The starting design was an antibody Fv, modelled with its heavy (HC) and light (LC) chains set against a largely helical face of the RGS domain of mouse Regulator of G-protein signaling 3.

Target: SLEKLLLHKYGLEVFQAFLRTEFSEENLEFWLACEDFKKVKSQSKMAAKAKKIFAEFIAIQACKEVNLDSYTREHTKENLQSITRGCFDLAQKRIFGLMEKDSYPRFLRSDLYLDLINQKKMSPPL

Starting design: VH: QVQLVQSGAEVKKPGASVKVSCKAFGYTLTDYQMHWVRQAPGQGLEWVGWINPDTGKTNYAQKFQGRVTMTRDTSISTAYMELSRLRSDDTAVYYCARIPTFSNKEGIWGQGTMVTVSS VL: DIQMTQSPSSVSASVGDRVTIACRASESVKFLLNWYQQRPGKAPQLLIYAASFLQSGVPSRFSGSGSGTDFTLTINSLQPEDFATYYCQQLWGRPLTFGGGTKLEIK

This is the structural model for those sequences.
Amino acid sequence: SLEKLLLHKYGLEVFQAFLRTEFSEENLEFWLACEDFKKVKSQSKMAAKAKKIFAEFIAIQACKEVNLDSYTREHTKENLQSITRGCFDLAQKRIFGLMEKDSYPRFLRSDLYLDLINQKKMSPPL
Amino acid sequence: QVQLVQSGAEVKKPGASVKVSCKAFGYTLTDYQMHWVRQAPGQGLEWVGWINPDTGKTNYAQKFQGRVTMTRDTSISTAYMELSRLRSDDTAVYYCARIPTFSNKEGIWGQGTMVTVSS
Amino acid sequence: DIQMTQSPSSVSASVGDRVTIACRASESVKFLLNWYQQRPGKAPQLLIYAASFLQSGVPSRFSGSGSGTDFTLTINSLQPEDFATYYCQQLWGRPLTFGGGTKLEIK
């Protein structure tokens, strides 16, 4: 599963490399930024990081804009009015779903992934 | 048999534009990304940019931003690169290529298109 | 931009020799490093992808190693057809960048 792949350090690194070769690494970068955001303990650091994540990944024409529907984008924007640890959860789930339905199947069929499995340098993320 | 076949050599004057075509045979164009790479006579390789033929999304090296346009026509399995406001230092062989580490073991390059820019 | 520095820029060798070519990136490119062979007048041909995996049809005398910033292409027991120019290319950063090339000439 994609969940298991992203929990394994090497699996995450290989999948990130794959997304870079497809010029779609912003999806994983956003997902990882959201994971790091949820680990922040200080409210002031949380507020600062939330604004940075929104400006970098979610705002219309952001430099690393991820593909979100208008409902999810607006829901996330509204969450910035009162920042909580969960303010990116819907967006994060949507972007995970995009990777799971699009990039992840192509990764599993890629020559590099199959070679890593064949040479036992990586285990299938079942 | 997978193959990329490019359009023929071009001679252009400074200030003109050139459009190079790259027709894919033996595979579905939209399944793989397409890169454009050039090589000036006696020089090394230089990445110009990339197109996703399925979505039309592009990414260009900064030095070509504003002068290069990459497009495709999926109905005829053909990718295109157009370079405008040509200068003498744009004289090079231009290659289309599949260069993904993860997608296909065959690193497939077109035969190259010589573009000569001279007054 | 990630700069790729190849060394040496040229090397003279004889058939049967072992040759190594180095490629260094200005910052980590992880394992996203390709090696190409280009014969005069021809398009480049992929030899090695992901630092160490041989492209289909490439003789086993070619091997690649390294990760991060330092990479090596090794050619064991050179053959006459191996005299060509070799390029490394990183695929981690944007823009994609190539090394300056290493010309392998007959001694």
């Amino acid at each position: 599963s994609l969940e298991k792949l992203l929990l394994h350090k090497y699996g995450l690194e290989v999948f990130q490399a794959f997304l870079r070769t497809e010029f779609s690494e912003e999806n994983l970068e956003f997902w990882l930024a959201c994971e790091d955001f949820k680990k922040v303990k200080s409210q002031s650091k949380m507020a600062a990081k939330a604004k940075k994540i929104f400006a970098e990944f979610i705002a219309i024409q952001a430099c690393k804009e991820v593909n979100l529907d208008s409902y999810t984008r607006e829901h996330t924007k509204e969450n910035l009015q009162s920042i909580t640890r969960g303010c990116f959860d819907l967006a994060q789930k949507r972007i995970f779903g995009l990777m799971e339905k699009d990039s992840y199947p192509r990764f599993l069929r890629s020559d590099l992934y199959l070679d890593l499995i064949n040479q036992k340098k990586m285990s299938p993320p079942l | 048999q997978v193959q990329l076949v490019q359009s023929g050599a071009e001679v252009k004057k400074p200030g003109a534009s050139v459009k190079v075509s790259c027709k894919a045979f033996g595979y579905t164009l939209t399944d793989y990304q397409m890169h454009w790479v050039r090589q000036a006579p006696g020089q090394g390789l230089e990445w110009v940019g990339w197109i996703n033929p399925d979505t039309g999304k592009t990414n260009y090296a900064q030095k070509f931003q504003g002068r290069v346009t990459m497009t495709r026509d999926t109905s005829i399995s053909t990718a295109y690169m157009e370079l405008s406001r040509l200068r003498s230092d744009d004289t090079a062989v231009y290659y289309c290529a599949r260069i993904p580490t993860f997608s296909n073991k065959e690193g497939i390059w077109g035969q190259g298109t010589m573009v000569t820019v001279s007054s | 931009d990630i700069q790729m520095t190849q060394s040496p820029s040229s090397v003279s060798a004889s058939v049967g020799d072992r040759v190594t070519i180095a490629c260094r990136a200005s910052e980590s490119v992880k394992f996203l490093l390709n090696w190409y062979q280009q014969r005069p007048g021809k398009a480049p041909q992929l030899l090695i992808y992901a630092a160490s995996f041989l492209q289909s049809g490439v003789p086993s005398r070619f091997s690649g190693s390294g990760s991060g910033t330092d990479f090596t292409l090794t050619i064991n027991s050179l053959q006459p057809e191996d005299f060509a120019t070799y390029y490394c290319q990183q695929l981690w950063g944007r823009p994609l960048t190539f090394g300056g090339g290493t010309k392998l000439e007959i001694k």

Numbering runs sequentially along each chain, not by an antibody scheme, and residues without an HC or LC label belong to the target. Every structure and outcome here came from computation, not from experiment.

Target Phe23, in a loop, lay among HC His35, HC Trp47, HC Trp50, HC Asn59 and LC Arg94. Salt bridges flanked it, from LC Arg94 to Glu25 and from HC Lys57 to Glu26. LC Phe31, LC Leu32 and LC Trp92 covered the helix from Val14 to Thr21, while CDR-H3, LC Tyr49 and LC Phe53 met the stretch around Asp111 and Asp115.

## Variant 1: HC F102N, LC Y49Q

Given HC F102N and LC Y49Q, the variant was expected to surpass the starting design in binding. In CDR-H3, HC Phe102 had spanned a mostly nonpolar patch including Val14, Phe18, Phe107 and Leu112. The smaller, polar asparagine rested on Ser110 and hydrogen-bonded to the Asp111 backbone. In the framework, LC Gln49 gave up the tyrosine's hydrogen bond to Asp115.

Elsewhere, LC Leu96 reached Phe23 and HC Lys105 lost its salt bridge to Asp115. These contacts did not readily explain the gain. The variant became the working design.

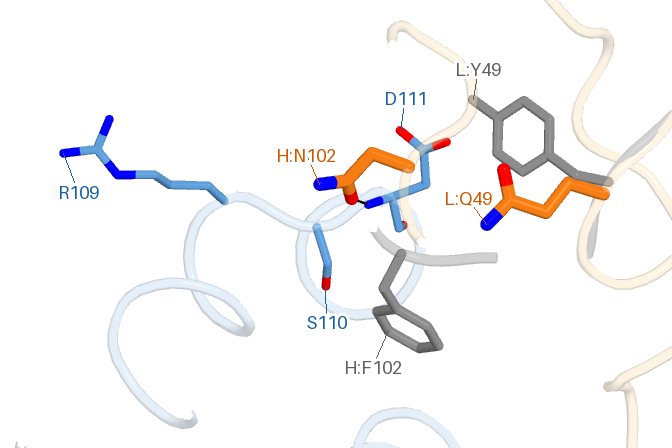
HC F102N and LC Y49Q near Arg109, Ser110 and Asp111, with old side chains gray, new ones orange and target residues blue. Throughout, dashed lines are the polar contacts of just the one model drawn; the text follows the consensus of the predictions, so the two can differ.

## Variant 2: HC N102Y, LC Q49Y

With HC N102Y and LC Q49Y tried, the working design remained the better predicted binder. HC Tyr102 left Ser110 for Ala17, Phe18, Thr21 and Leu112, and LC Tyr49 hydrogen-bonded to Asp115 and the Asp111 backbone. However, HC Lys57 lost its bridge to Glu26, and LC Trp92 came off Gln16. Fitting both rings may have cost contacts elsewhere.

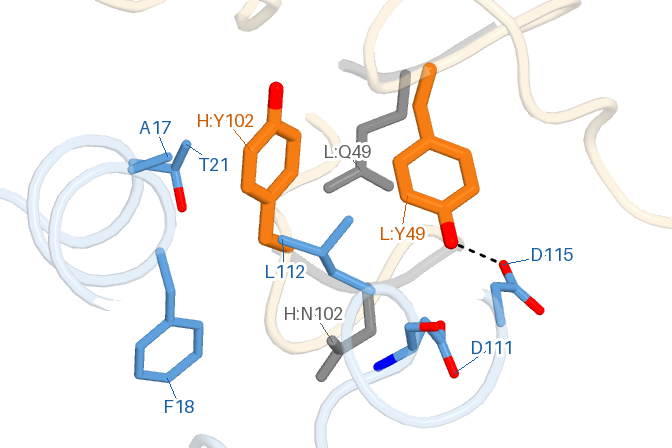
HC N102Y and LC Q49Y with Ala17, Phe18, Thr21, Asp111, Leu112 and Asp115.

## Variant 3: HC T101I, LC L91E

The HC T101I, LC L91E variant was a far weaker predicted binder than the working design. HC Thr101 had leaned on Thr21, and LC Leu91 in CDR-L3 had only grazed Arg20. The new complex could not be placed reliably, so contacts could not show whether the lost hydroxyl or the added charge mattered.

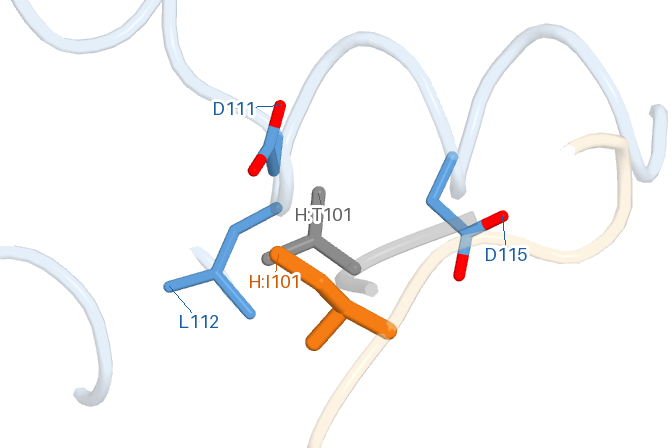
HC T101I with Asp111, Leu112 and Asp115.

## Variant 4: HC H35V, HC W50V, LC L32I, LC R94E

Given HC H35V, HC W50V, LC L32I and LC R94E, binding was expected to fall far short of the working design's. Three of the replaced residues had surrounded Phe23, and LC Leu32 had touched Ala17 and Thr21. No dependable arrangement emerged. Plausibly, the small valines left Phe23 poorly enclosed, while LC Glu94 repelled Glu25, the arginine's former partner.

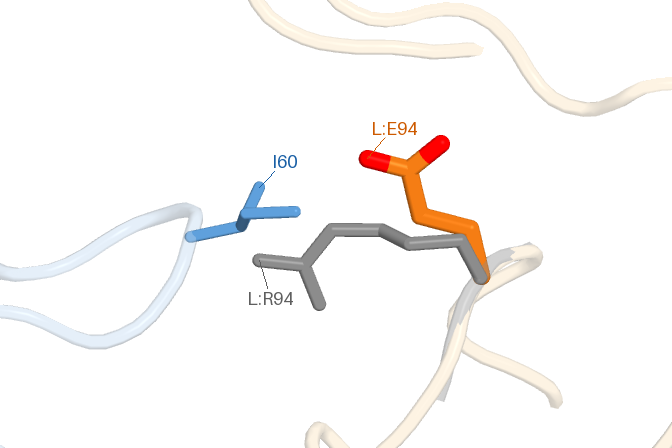
LC R94E with target Ile60.

## Variant 5: HC S103R, LC G93R

Against HC S103R with LC G93R, the working design stayed much the better binder in prediction. HC Ser103 had hydrogen-bonded to Asp111, and LC Gly93 had brushed Arg20. The variant's placement was uncertain, but two long cations may have been too bulky for sites that had held such small residues.

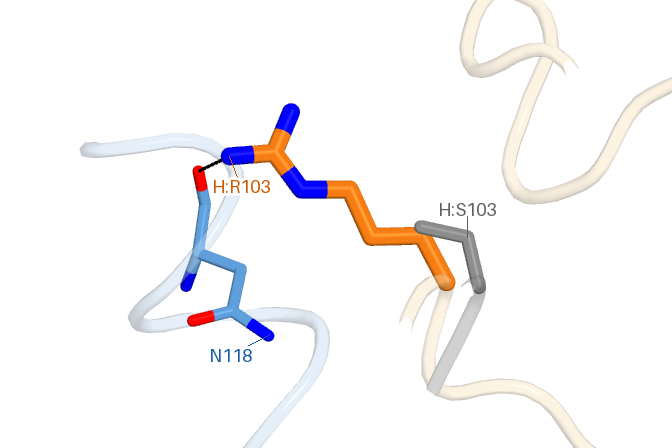
HC S103R with target Asn118.

## Variant 6: HC W50K, HC N59Y

The HC W50K, HC N59Y variant was about level with the working design in computed binding. Both original CDR-H2 residues had lain against Phe23. The lysine kept that contact, presumably through its methylene chain, whereas the tyrosine found no lasting partner. HC Asn102 also lost its bond to the Asp111 backbone. The tryptophan thus appeared replaceable in this setting, though neither edit was kept.

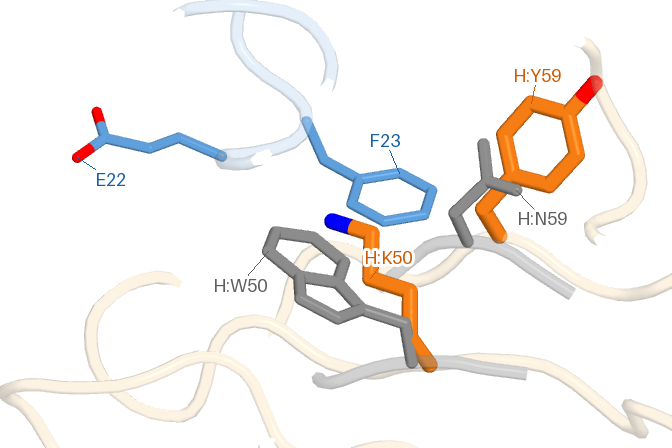
HC W50K and HC N59Y with Glu22 and Phe23.

## Variant 7: HC K57N, LC L96M

Given HC K57N and LC L96M, the variant was expected to bind far less well than the working design. HC Lys57 had held both Glu26 and the Phe23 backbone, and LC Leu96 had nestled against Phe23. Short, neutral asparagine could not supply the salt bridge, a possible cause, but the modelled complex was too doubtful to confirm it.

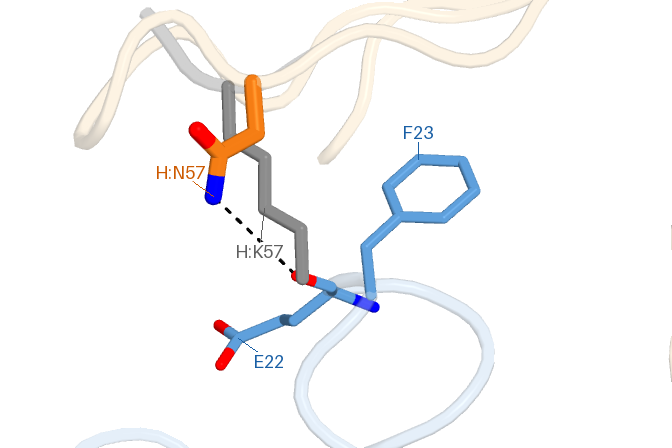
HC K57N with Glu22 and Phe23.

## Variant 8: HC Q33F, HC N102M, HC N104H, LC F31I

After HC Q33F, HC N102M, HC N104H and LC F31I, the working design was still by far the better predicted binder. HC Gln33 and HC Asn102 had hydrogen-bonded to the backbones of Glu22 and Asp111, and HC Asn104 had skimmed Asp111. LC Phe31 had covered Val14, Ala17 and Leu112. Losing two bonding amides and a broad ring may have hurt, but there was no trustworthy structure to separate the effects.

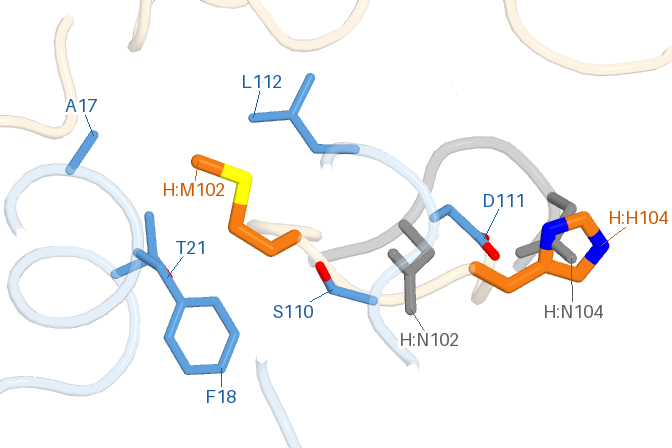
HC N102M and HC N104H with Ala17, Phe18, Thr21, Ser110, Asp111 and Leu112.

## Variant 9: HC D31P, HC P53L, HC T101E, LC Q49Y

The variant carrying HC D31P, HC P53L, HC T101E and LC Q49Y was a stronger predicted binder than the working design. The first two positions made no stable target contact before or after. HC Glu101 left Thr21 and only just reached Asp111. The restored LC Tyr49 lay on Asp111 and hydrogen-bonded to its backbone and to Asp115, where glutamine had held nothing.

LC Phe53 moved from Asp111 onto Leu116 and Gln119, while HC Gln33 and HC Asn102 lost their bonds to the target backbone. The tyrosine could not be credited alone, having also appeared in variant 2. All four edits were carried forward.

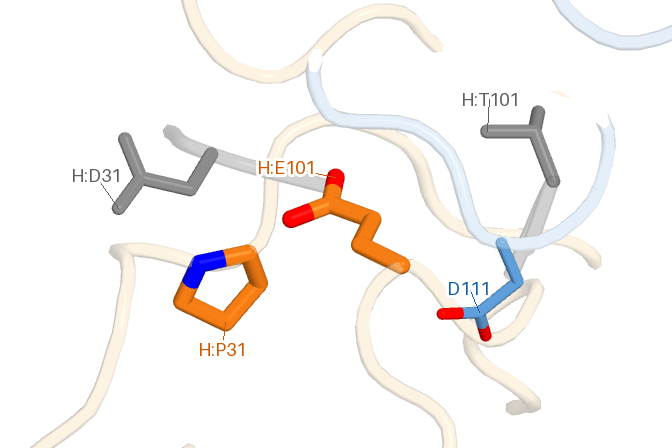
HC T101E and HC D31P with Asp111.

## Variant 10: HC M34N, HC T55I

Given HC M34N and HC T55I, the variant was expected to bind better than the working design. Neither position, in CDR-H1 and CDR-H2 respectively, held the target before or after. Yet HC Glu101 gained a salt bridge to Arg106, and HC Lys105 settled against Asp111. The benefit was probably indirect, perhaps through repositioning of CDR-H3. Both edits joined the working design.

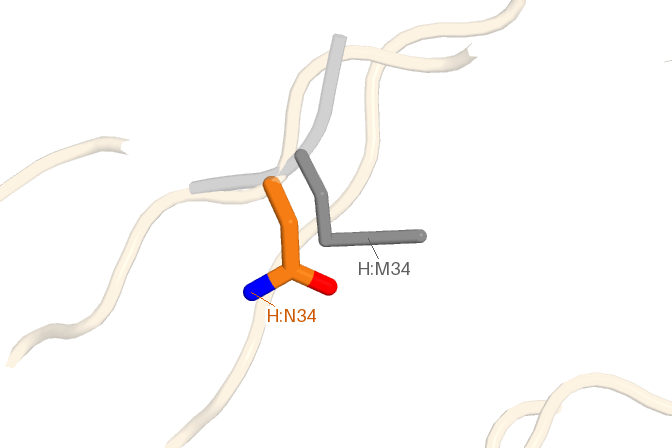
HC M34N, with no target residue near enough to draw.

## Variant 11: HC N59V, HC K105Y

With HC N59V and HC K105Y in place, the working design was roughly matched in predicted binding. HC Val59 preserved the contact with Phe23. HC Lys105 had engaged Asp111 and bridged to Asp115, whereas the tyrosine lay on Thr21. The bridge from HC Glu101 to Arg106 disappeared, but new contacts, including a hydrogen bond from HC Tyr32 to Arg106, may have compensated. The edits were not retained.

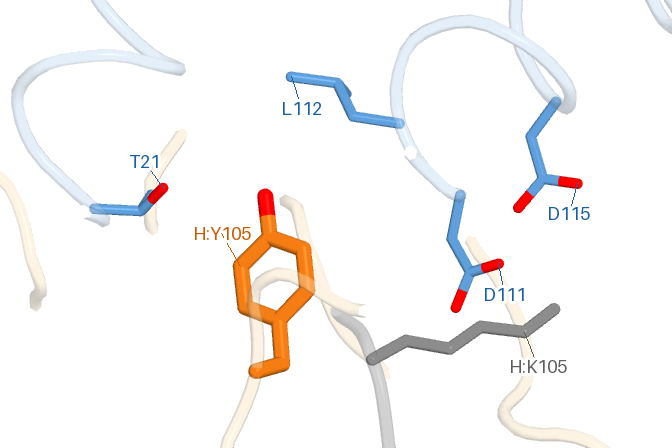
HC K105Y with Thr21, Asp111, Leu112 and Asp115.

## Variant 12: HC K57R, LC W92Q

The HC K57R, LC W92Q variant was computed to be a much weaker binder than the working design. HC Lys57 had paired with Glu26, and LC Trp92 had stretched across Gln16, Ala17 and Arg20. Arginine kept the charge but changed its geometry, and glutamine lacked the indole's wide nonpolar face. Either could have contributed, and the binding mode was left unresolved.

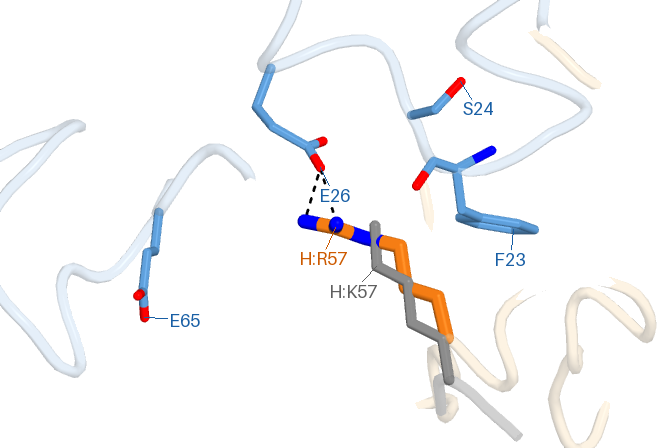
HC K57R with Phe23, Ser24, Glu26 and Glu65.

## Variant 13: HC H35W, LC F53R

Given HC H35W and LC F53R, predicted binding fell far below that of the working design. Although larger than histidine, HC Trp35 hardly reached Phe23, and HC Asn59 lost that residue too. LC Arg53 traded the phenyl ring's contacts with Leu116 and Gln119 for salt bridges to Asp111 and Asp115, while HC Glu101 lost its bridge to Arg106. The new charge pairs apparently did not make up for the disturbed fit.

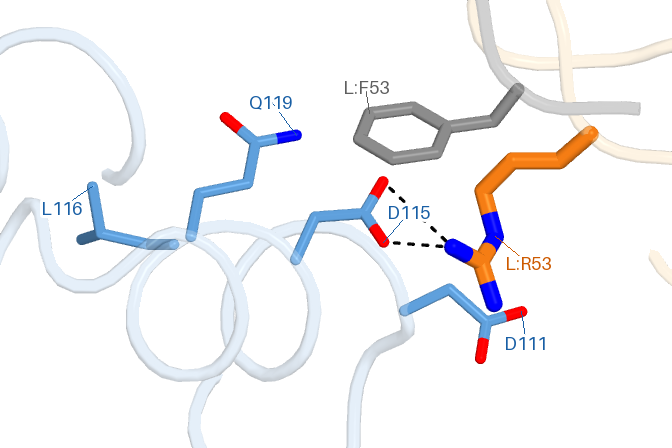
LC F53R with Asp111, Asp115, Leu116 and Gln119.

## Variant 14: HC Q33S, HC K105V

When HC Q33S and HC K105V were made, the working design remained the better modelled binder. HC Gln33 had by then been hydrogen-bonding to the Thr21 backbone, and HC Lys105 had held Asp111 and Asp115. Neither replacement kept a steady contact, probably for lack of reach. The links from HC Glu101 to Arg106 and from HC Ser103 to Asp111 also vanished.

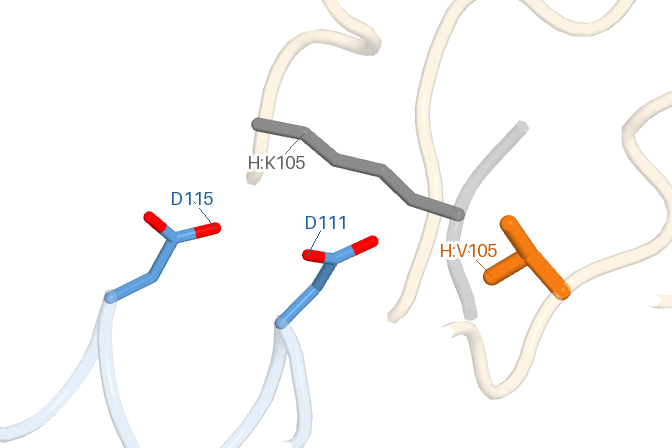
HC K105V with Asp111 and Asp115.

## Variant 15: HC K105R, LC F53K

The HC K105R, LC F53K variant was predicted to bind far more weakly than the working design. HC Lys105 had already paired with Asp115, and LC Phe53 had covered Asp115, Leu116 and Gln119. No credible docking was found. As in variant 13, a cation may have been a poor substitute for the ring, though neither variant isolated that edit.

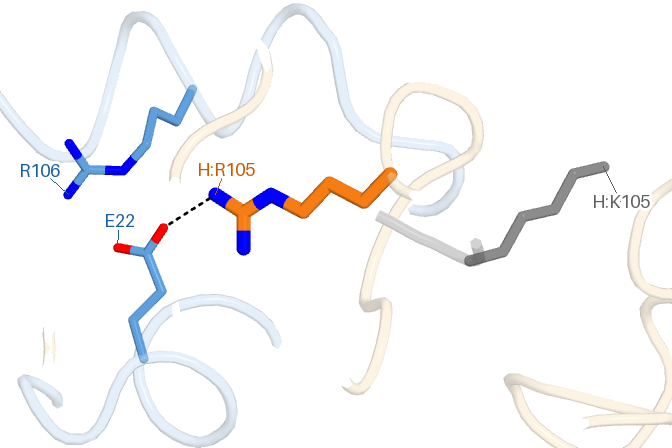
HC K105R with Glu22 and Arg106.

## The resulting design

Variant 10 was the best overall, with far better predicted binding than the start. It carried HC D31P, M34N, P53L, T55I, T101E and F102N, and its light chain had returned to the original sequence.

Final design: VH: QVQLVQSGAEVKKPGASVKVSCKAFGYTLTPYQNHWVRQAPGQGLEWVGWINLDIGKTNYAQKFQGRVTMTRDTSISTAYMELSRLRSDDTAVYYCARIPENSNKEGIWGQGTMVTVSS VL: DIQMTQSPSSVSASVGDRVTIACRASESVKFLLNWYQQRPGKAPQLLIYAASFLQSGVPSRFSGSGSGTDFTLTINSLQPEDFATYYCQQLWGRPLTFGGGTKLEIK

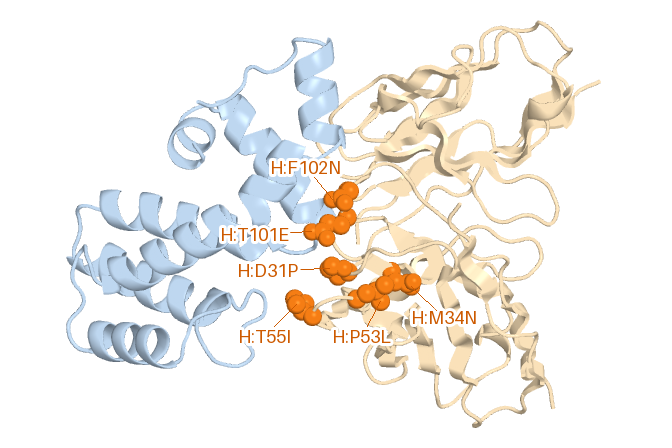
The final complex, with the target pale blue, the binder pale orange and side chains that differ from the start as orange spheres.

The predictions favored a close enclosure of Phe23 by HC His35, HC Trp47, HC Trp50, HC Asn59 and LC Leu96, flanked by the cations LC Arg94 and HC Lys57 facing Glu25 and Glu26. Along the helices, they favored broad nonpolar side chains: LC Phe31, LC Leu32 and LC Trp92 around Ala17, and LC Phe53 over Leu116. Polar partners completed the interface, with HC Gln33 at the Thr21 backbone, acidic HC Glu101 at Arg106, and HC Ser103, HC Lys105 and LC Tyr49 at the patch formed by Asp111 and Asp115.

HC positions 50, 59 and 105 tolerated some substitutions, and HC 102 did not need a large ring. The predictions disfavored variants that hollowed out or crowded the Phe23 site, altered its flanking cations, replaced the aromatics of the light-chain CDRs, or put arginines at HC 103 and LC 93. Because edits always came in groups, these preferences were firmer for combinations than for any single residue.